Substitutions in a nanobody against a Pseudonocardiaceae adhesin

The target is an adhesin from Pseudonocardiaceae, possibly just one domain of it: MIDIDTTAARAIDELTTATGVGRQGGLRITCPDHSTDRDFELSIQPHPEVDDVVVVRDDVRVFLDPRAARALTGKVLDVRRRHAGRIHFGVYPQA

The starting nanobody, numbered sequentially along its chain: QVQLAESGGGLVQAGGSLRLSCAASGRLPIIIYMGWFRQAPGKERDFVAGIIVVSGSTYYADSVKGRFTITRDNYKNTLYLQMDSLKPEDTAVYYCKGLTTRRGSLEIESVWGQGTLVTVSS

Co-folded model of the target and the binder:
């Protein structure tokens, strides 16, 4: 199960608000079929896909496709950098 | 860096129609979301309509449902807003917004256009 750091939760709240996807919306993280477990793709969506794992922190939602859910088990999502409309997320092992 | 340019604003009578365009340009962007927002004088910028680029899913603010239609041109990275049955309350500066990323990246960049004015007269 991925853990969502407070910095990431705030950034996701800003993104979902700024896109108008609604209170059920969230950040979607996917792991493409032909990639390693380190290559992730991001999107913002108003709803999860049918098979997504949904992780909730502080009323913020992260949607994970099955490959991403497995790859991100035992990891923390946070924000490495943010500047003027640019957010750079990071994924780190839990201690 | 991605840039967004709106066009198609103008003066129209109530009940009329306008079509807004938002062209996206820049080096090798992956656009994951595009949307329209509007700002009336003295108010905050409000959501109007959005499209999720990957799925093609569209969604609208309640105040414009049934009157406005958002579409995207697959070849040109151009977003459109068809606005029908316009009301004086639709008067605002309309802004295009995009979210972009790069392949394999955990980075999201938010970009706004410069805005195009729509005035609906009674």

All structures and binding effects here are predicted rather than measured, and could be wrong.

The first mutant combines I32T in CDR1 with L106G in CDR3, leaving a binder predicted to be weaker. Binder L106 rests against the target's F40, L42 and F89. Glycine keeps the backbone hydrogen bond to F89 but has no side chain to cover that hydrophobic patch, while T32 picks up target S43. The missing leucine is a plausible cause, though the two effects can't be separated. The starting design remains the parent sequence, meaning the best so far.

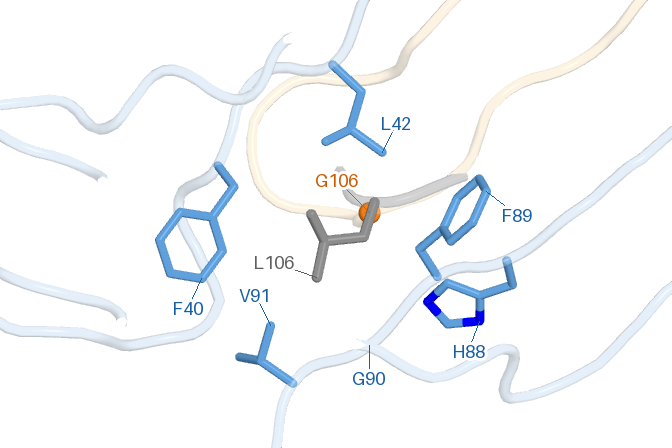
L106G near target F40, L42 and F89, with the old side chain gray, the new one orange and target residues blue. Here and below, any dashes link polar atoms that lie close in one sampled model; a bond that most other predictions lack is treated as absent in the text.

For Y59T in CDR2 plus S110H in CDR3, the predicted verdict is worse binding. Binder Y59 hydrogen bonds to the backbone of target T19 and lies against G20 and V21. The shorter threonine loses the bond and only grazes that loop. H110 keeps serine's backbone bond to target G85 and shifts its packing from G85 to L15. Either substitution could be responsible.

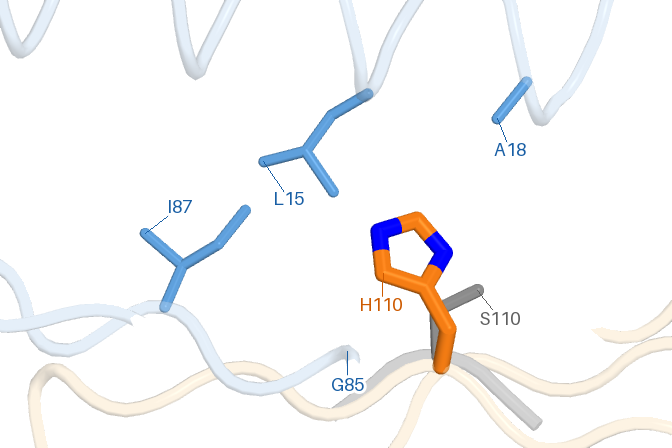
S110H with target L15, A18, G85 and I87.

The L99V mutant is expected to engage the target less strongly than the parent sequence. In CDR3, L99 sits against T19 on a target helix, whereas valine, a carbon shorter, hardly reaches T19 or I44. Binder I32 gains contact with target I44, but the extra reach of leucine appears to matter more.

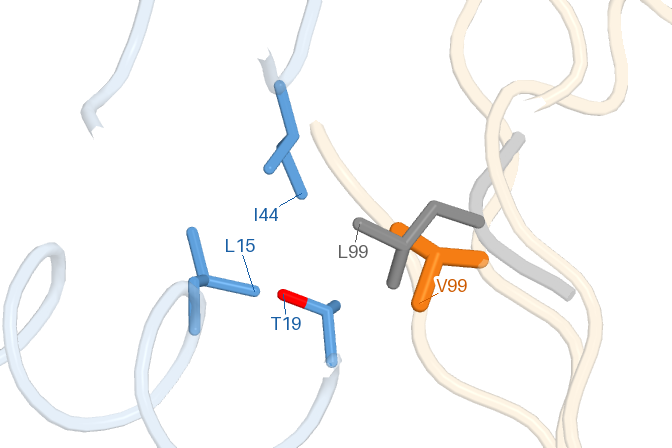
L99V with target L15, T19 and I44.

I52L in CDR2 with E109Y in CDR3 gives a weaker binder in the model. L52 adds target V21 and I44 to the Q45 and P46 that isoleucine already touches. Y109 lies against target R86 but cannot replace glutamate's salt bridge to it. Binder Y33 also loses its hydrogen bond to target T19, and L99 its packing there. These losses may outweigh the gains, though neither substitution is isolated.

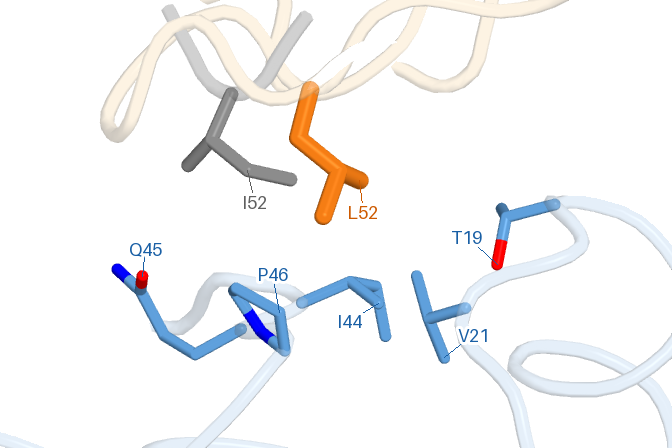
I52L with target V21, I44, Q45 and P46.

With I32Y, predicted binding is far worse. Binder I32 only brushes the target strand at L42, S43 and I44, which might look like spare room. With tyrosine, however, the model cannot place the binder reliably, so there are no new contacts to interpret. The ring may simply not fit.

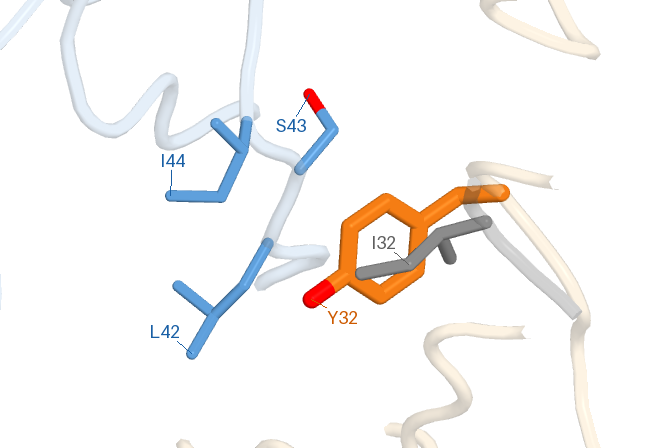
I32Y with target L42, S43 and I44.

The S110D mutant is predicted to hold the target less tightly than the parent sequence. Aspartate keeps both the backbone bond and the packing with target G85, and binder I32 and L106 gain contacts with target S43 and V91, respectively. The contacts don't explain the drop.

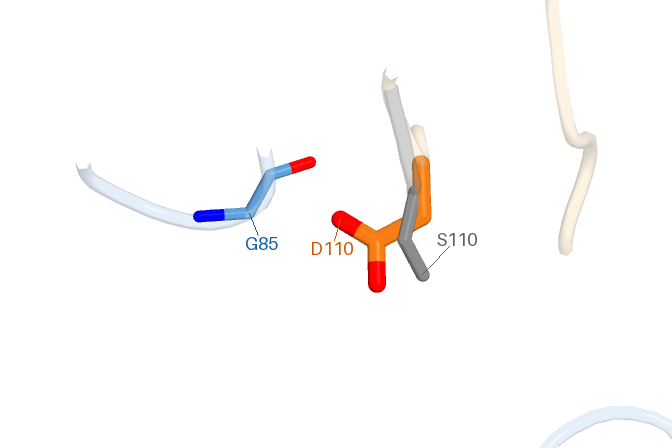
S110D beside target G85.

Pairing I52L with L99V leaves the binder weaker, by prediction. L52 again spreads onto target V21 and I44, and V99 again falls short of T19. The binder's framework residues F37 and F47 also lose contact with target A18 and T19, respectively. L99V is unfavorable by itself, so all we learn about I52L is that it doesn't rescue it.

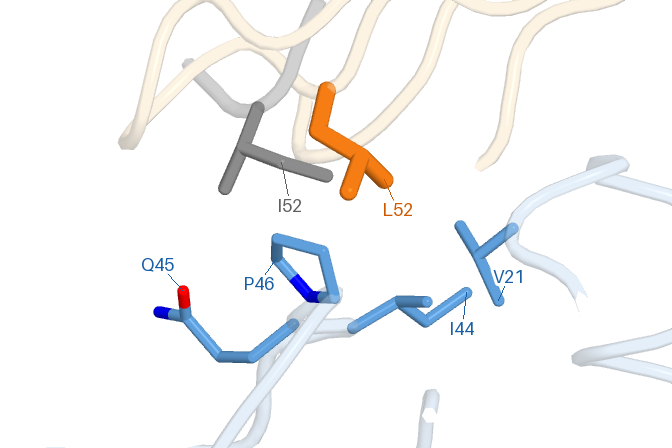
I52L with target V21, I44, Q45 and P46.

For I32L, the computed verdict is worse binding. Leucine makes firmer contact with target S43 than isoleucine does, so the contacts offer no obvious reason. Since the two are isomers, the position is probably sensitive to shape, perhaps through how the side chain supports CDR1.

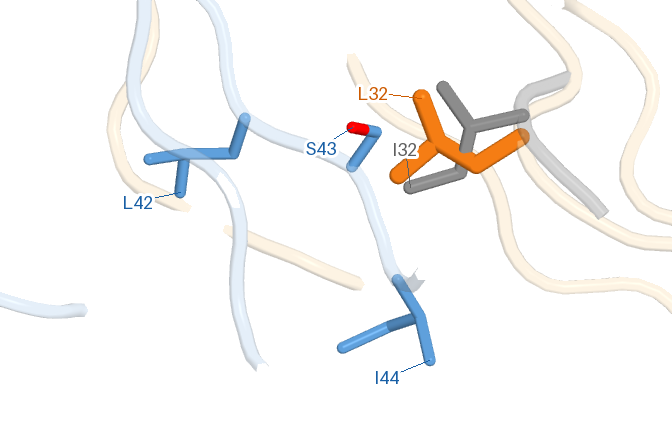
I32L with target L42, S43 and I44.

The S110R mutant is modelled as binding less strongly than the parent sequence. Arginine keeps the bond to target G85, reaches I87 and forms a salt bridge with E14, but it also brings positive charge close to target R82. Meanwhile binder Y33 loses its hydrogen bond to target T19, and F37 and F47 lose packing on the same helix. The new salt bridge may not pay for that repulsion and disruption.

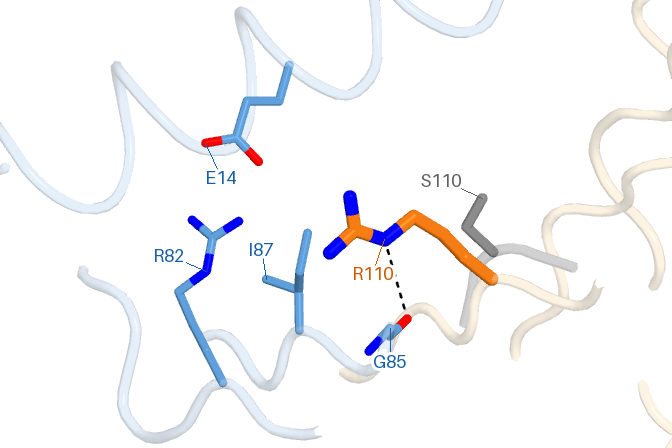
S110R with target E14, R82, G85 and I87.

E107M in CDR3 makes for a stronger predicted binder. Glutamate lies against target R86 and H88 and forms a salt bridge with R86. Methionine keeps the packing and gives up the bridge. A likely explanation is that an exposed ion pair earns little once the cost of shedding water is paid, while a flexible nonpolar chain suits the arginine's stem and the histidine ring. This mutant becomes the parent sequence.

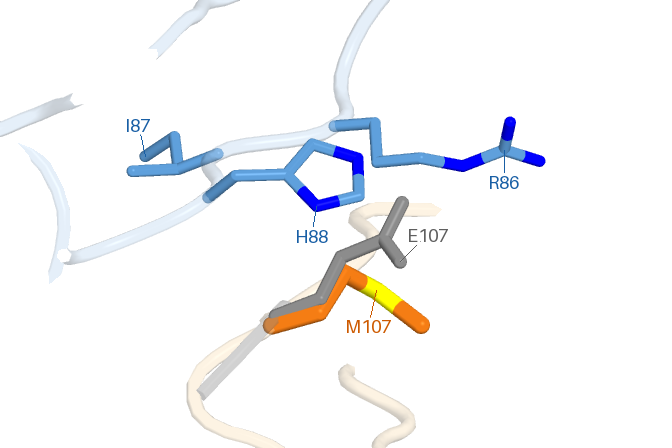
E107M with target R86, I87 and H88.

With L106W, predicted binding improves. Leucine in the current parent touches target F40, L42, F89 and V91. Tryptophan keeps these and the backbone bond to F89, and also reaches I29, L72 and L77. This suggests a hydrophobic pocket that leucine only partly fills, which also fits the earlier loss in the mutant carrying glycine here. W106 joins M107 in the parent sequence.

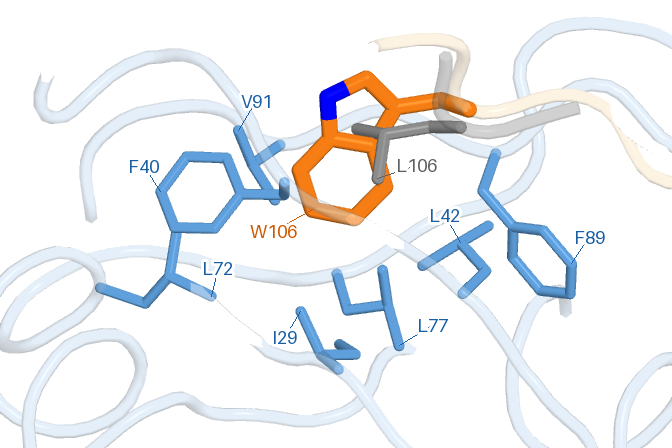
L106W with target I29, F40, L42, L72, L77, F89 and V91.

The G56S mutant should, by the model, bind about as strongly as the parent sequence. Neither residue at this CDR2 position makes lasting contact with the target, so the added hydroxyl presumably has little to act on. The parent keeps G56.

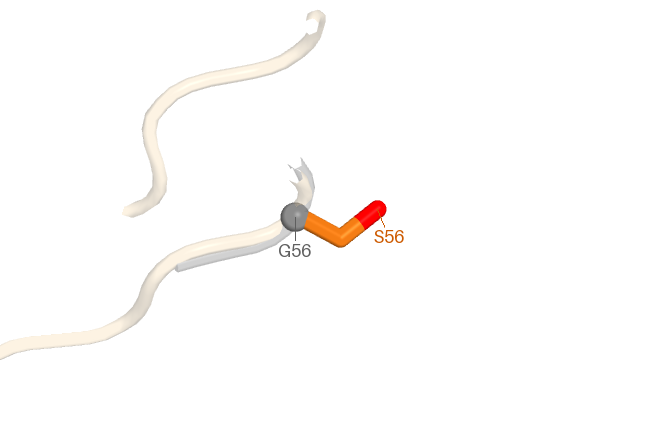
G56S, with no target residue near enough to draw.

Y59W together with S110N leaves the binder weaker in the prediction. W59 keeps the hydrogen bond to target T19 and adds one to the G20 backbone, and N110 bonds further with target G85. However, binder F37 comes away from target A18 and T19, and F47 from G20. Local gains may come at the expense of framework packing, but I can't assign that to either substitution.

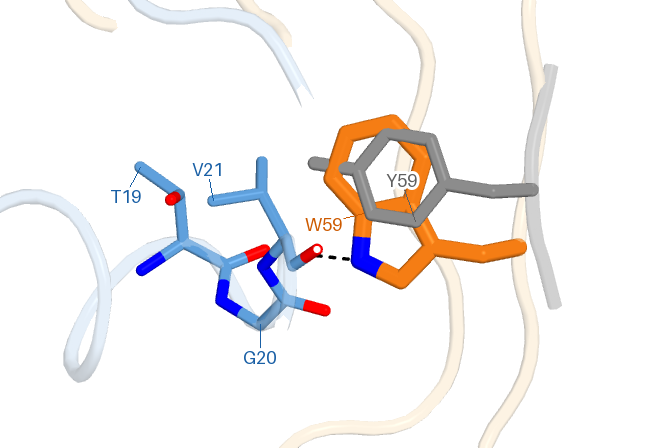
Y59W with target T19, G20 and V21.

For V54K in CDR2 plus T101L in CDR3, the predicted verdict is better binding. V54 has no stable target contact, whereas lysine forms a salt bridge with target E41. T101 only skims target L42, whereas leucine settles against both E41 and L42. Binder I108 also gains contact with target F89. Complementary charge and fuller packing both make sense on this strand, and the credit can't be divided. Both substitutions enter the parent sequence.

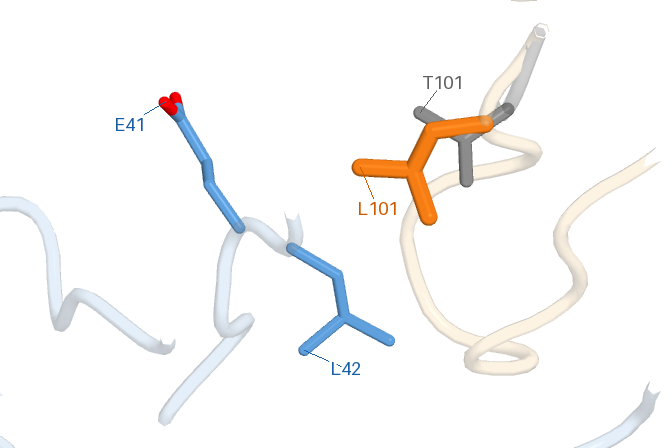
T101L with target E41 and L42.

The M107E mutant, which restores the original residue, is predicted to bind less strongly than the parent sequence. The salt bridge to target R86 returns and contact with H88 stays, but packing against R86 is lost, as is the contact between binder I108 and target F89. This supports the view that nonpolar packing is worth more than charge here, and M107 stays.

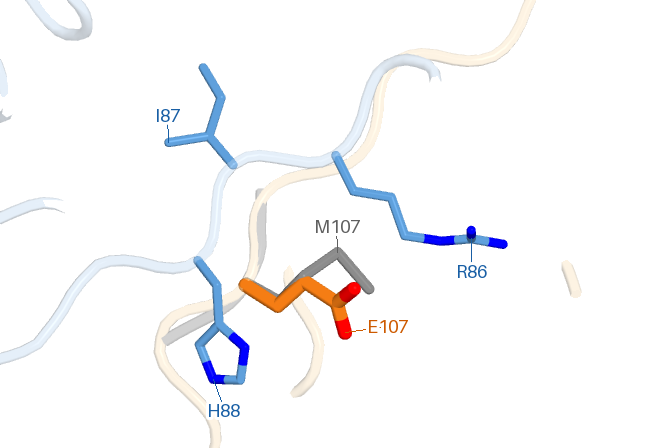
M107E with target R86, I87 and H88.

S110P yields a binder predicted to be about equally good. Proline has no backbone NH, and the hydrogen bond to target G85 gives way to simple packing. That bond therefore seems replaceable, perhaps because the compact ring also stiffens the loop. The parent keeps serine.

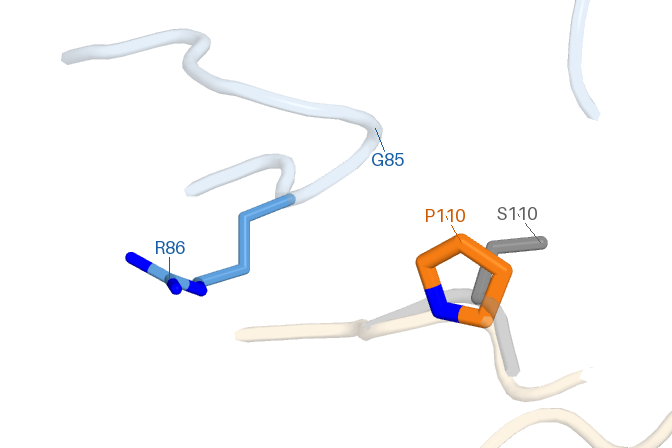
S110P with target G85 and R86.

With Y59E, computed binding is far worse. Glutamate touches only target G20, losing tyrosine's hydrogen bond to T19 and its contact with V21. Binder I52 also separates from target Q45 and P46, F37 leaves T19, and binder K54 ends up near the like charge of target R28. Tyrosine seems to help seat this whole side of the binder, a job that a charged chain with no ring does poorly.

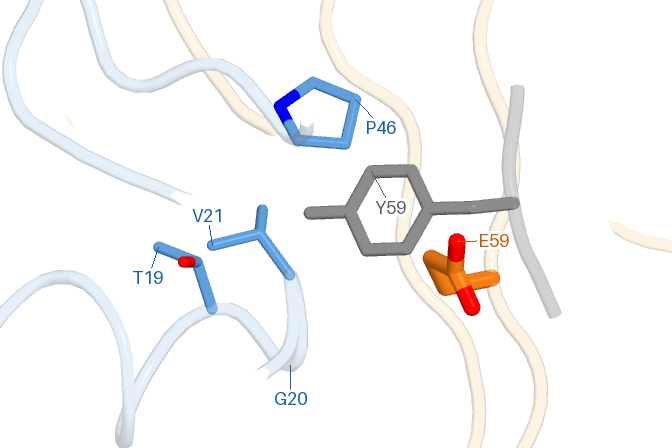
Y59E with target T19, G20, V21 and P46.

The S105D mutant is expected to engage the target about as strongly as the parent sequence. In CDR3, serine is only just in reach of target H88 and F89, while aspartate hydrogen bonds to H88 and rests against it. The bond may merely replace ones otherwise made with water. The substitution is not kept.

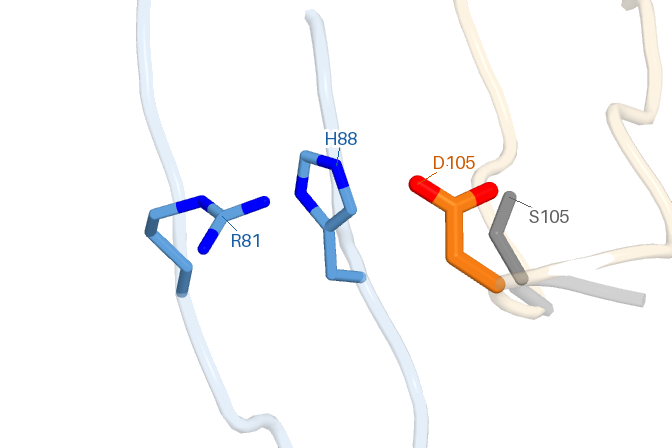
S105D with target R81 and H88.

The best design overall carries V54K, T101L, L106W and E107M. It is predicted to bind far better than the starting design, with a confidently modelled interface: QVQLAESGGGLVQAGGSLRLSCAASGRLPIIIYMGWFRQAPGKERDFVAGIIVKSGSTYYADSVKGRFTITRDNYKNTLYLQMDSLKPEDTAVYYCKGLTLRRGSWMIESVWGQGTLVTVSS

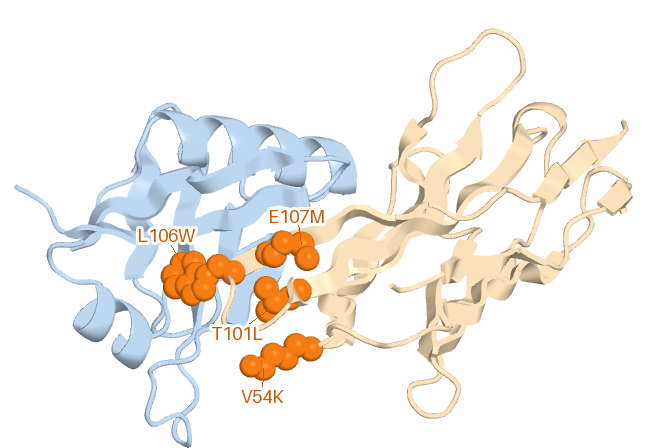
The final complex, with the target pale blue, the binder pale orange and side chains that differ from the start as orange spheres.

The predictions favor a binder whose CDR3 runs along the target's G85 to F89 stretch, with backbone bonds from binder positions 106, 108 and 110. Position 106 wants a large aromatic, tryptophan, for the hydrophobic pocket around target F40, L42 and F89. I108 covers target L15, L42 and F89, and position 107 does better with methionine than glutamate over target R86 and H88, while binder E109 supplies the salt bridge to R86. Nearby, K54 and L101 are favored as a pair at target E41 and L42, where binder R103 also pairs with E41.

The other anchor is target A18 to V21, held by binder Y33, F37, F47, Y59, K97 and L99, with I52 alongside on target Q45 and P46. Here the predictions favor tyrosine at 59 and the full length of leucine at 99. They also favor keeping isoleucine at 32, and serine or proline at 110. Avoid tyrosine at 32, glutamate at 59 and aspartate or arginine at 110, and be wary of any new contact that costs the binder its hold on target A18 and T19.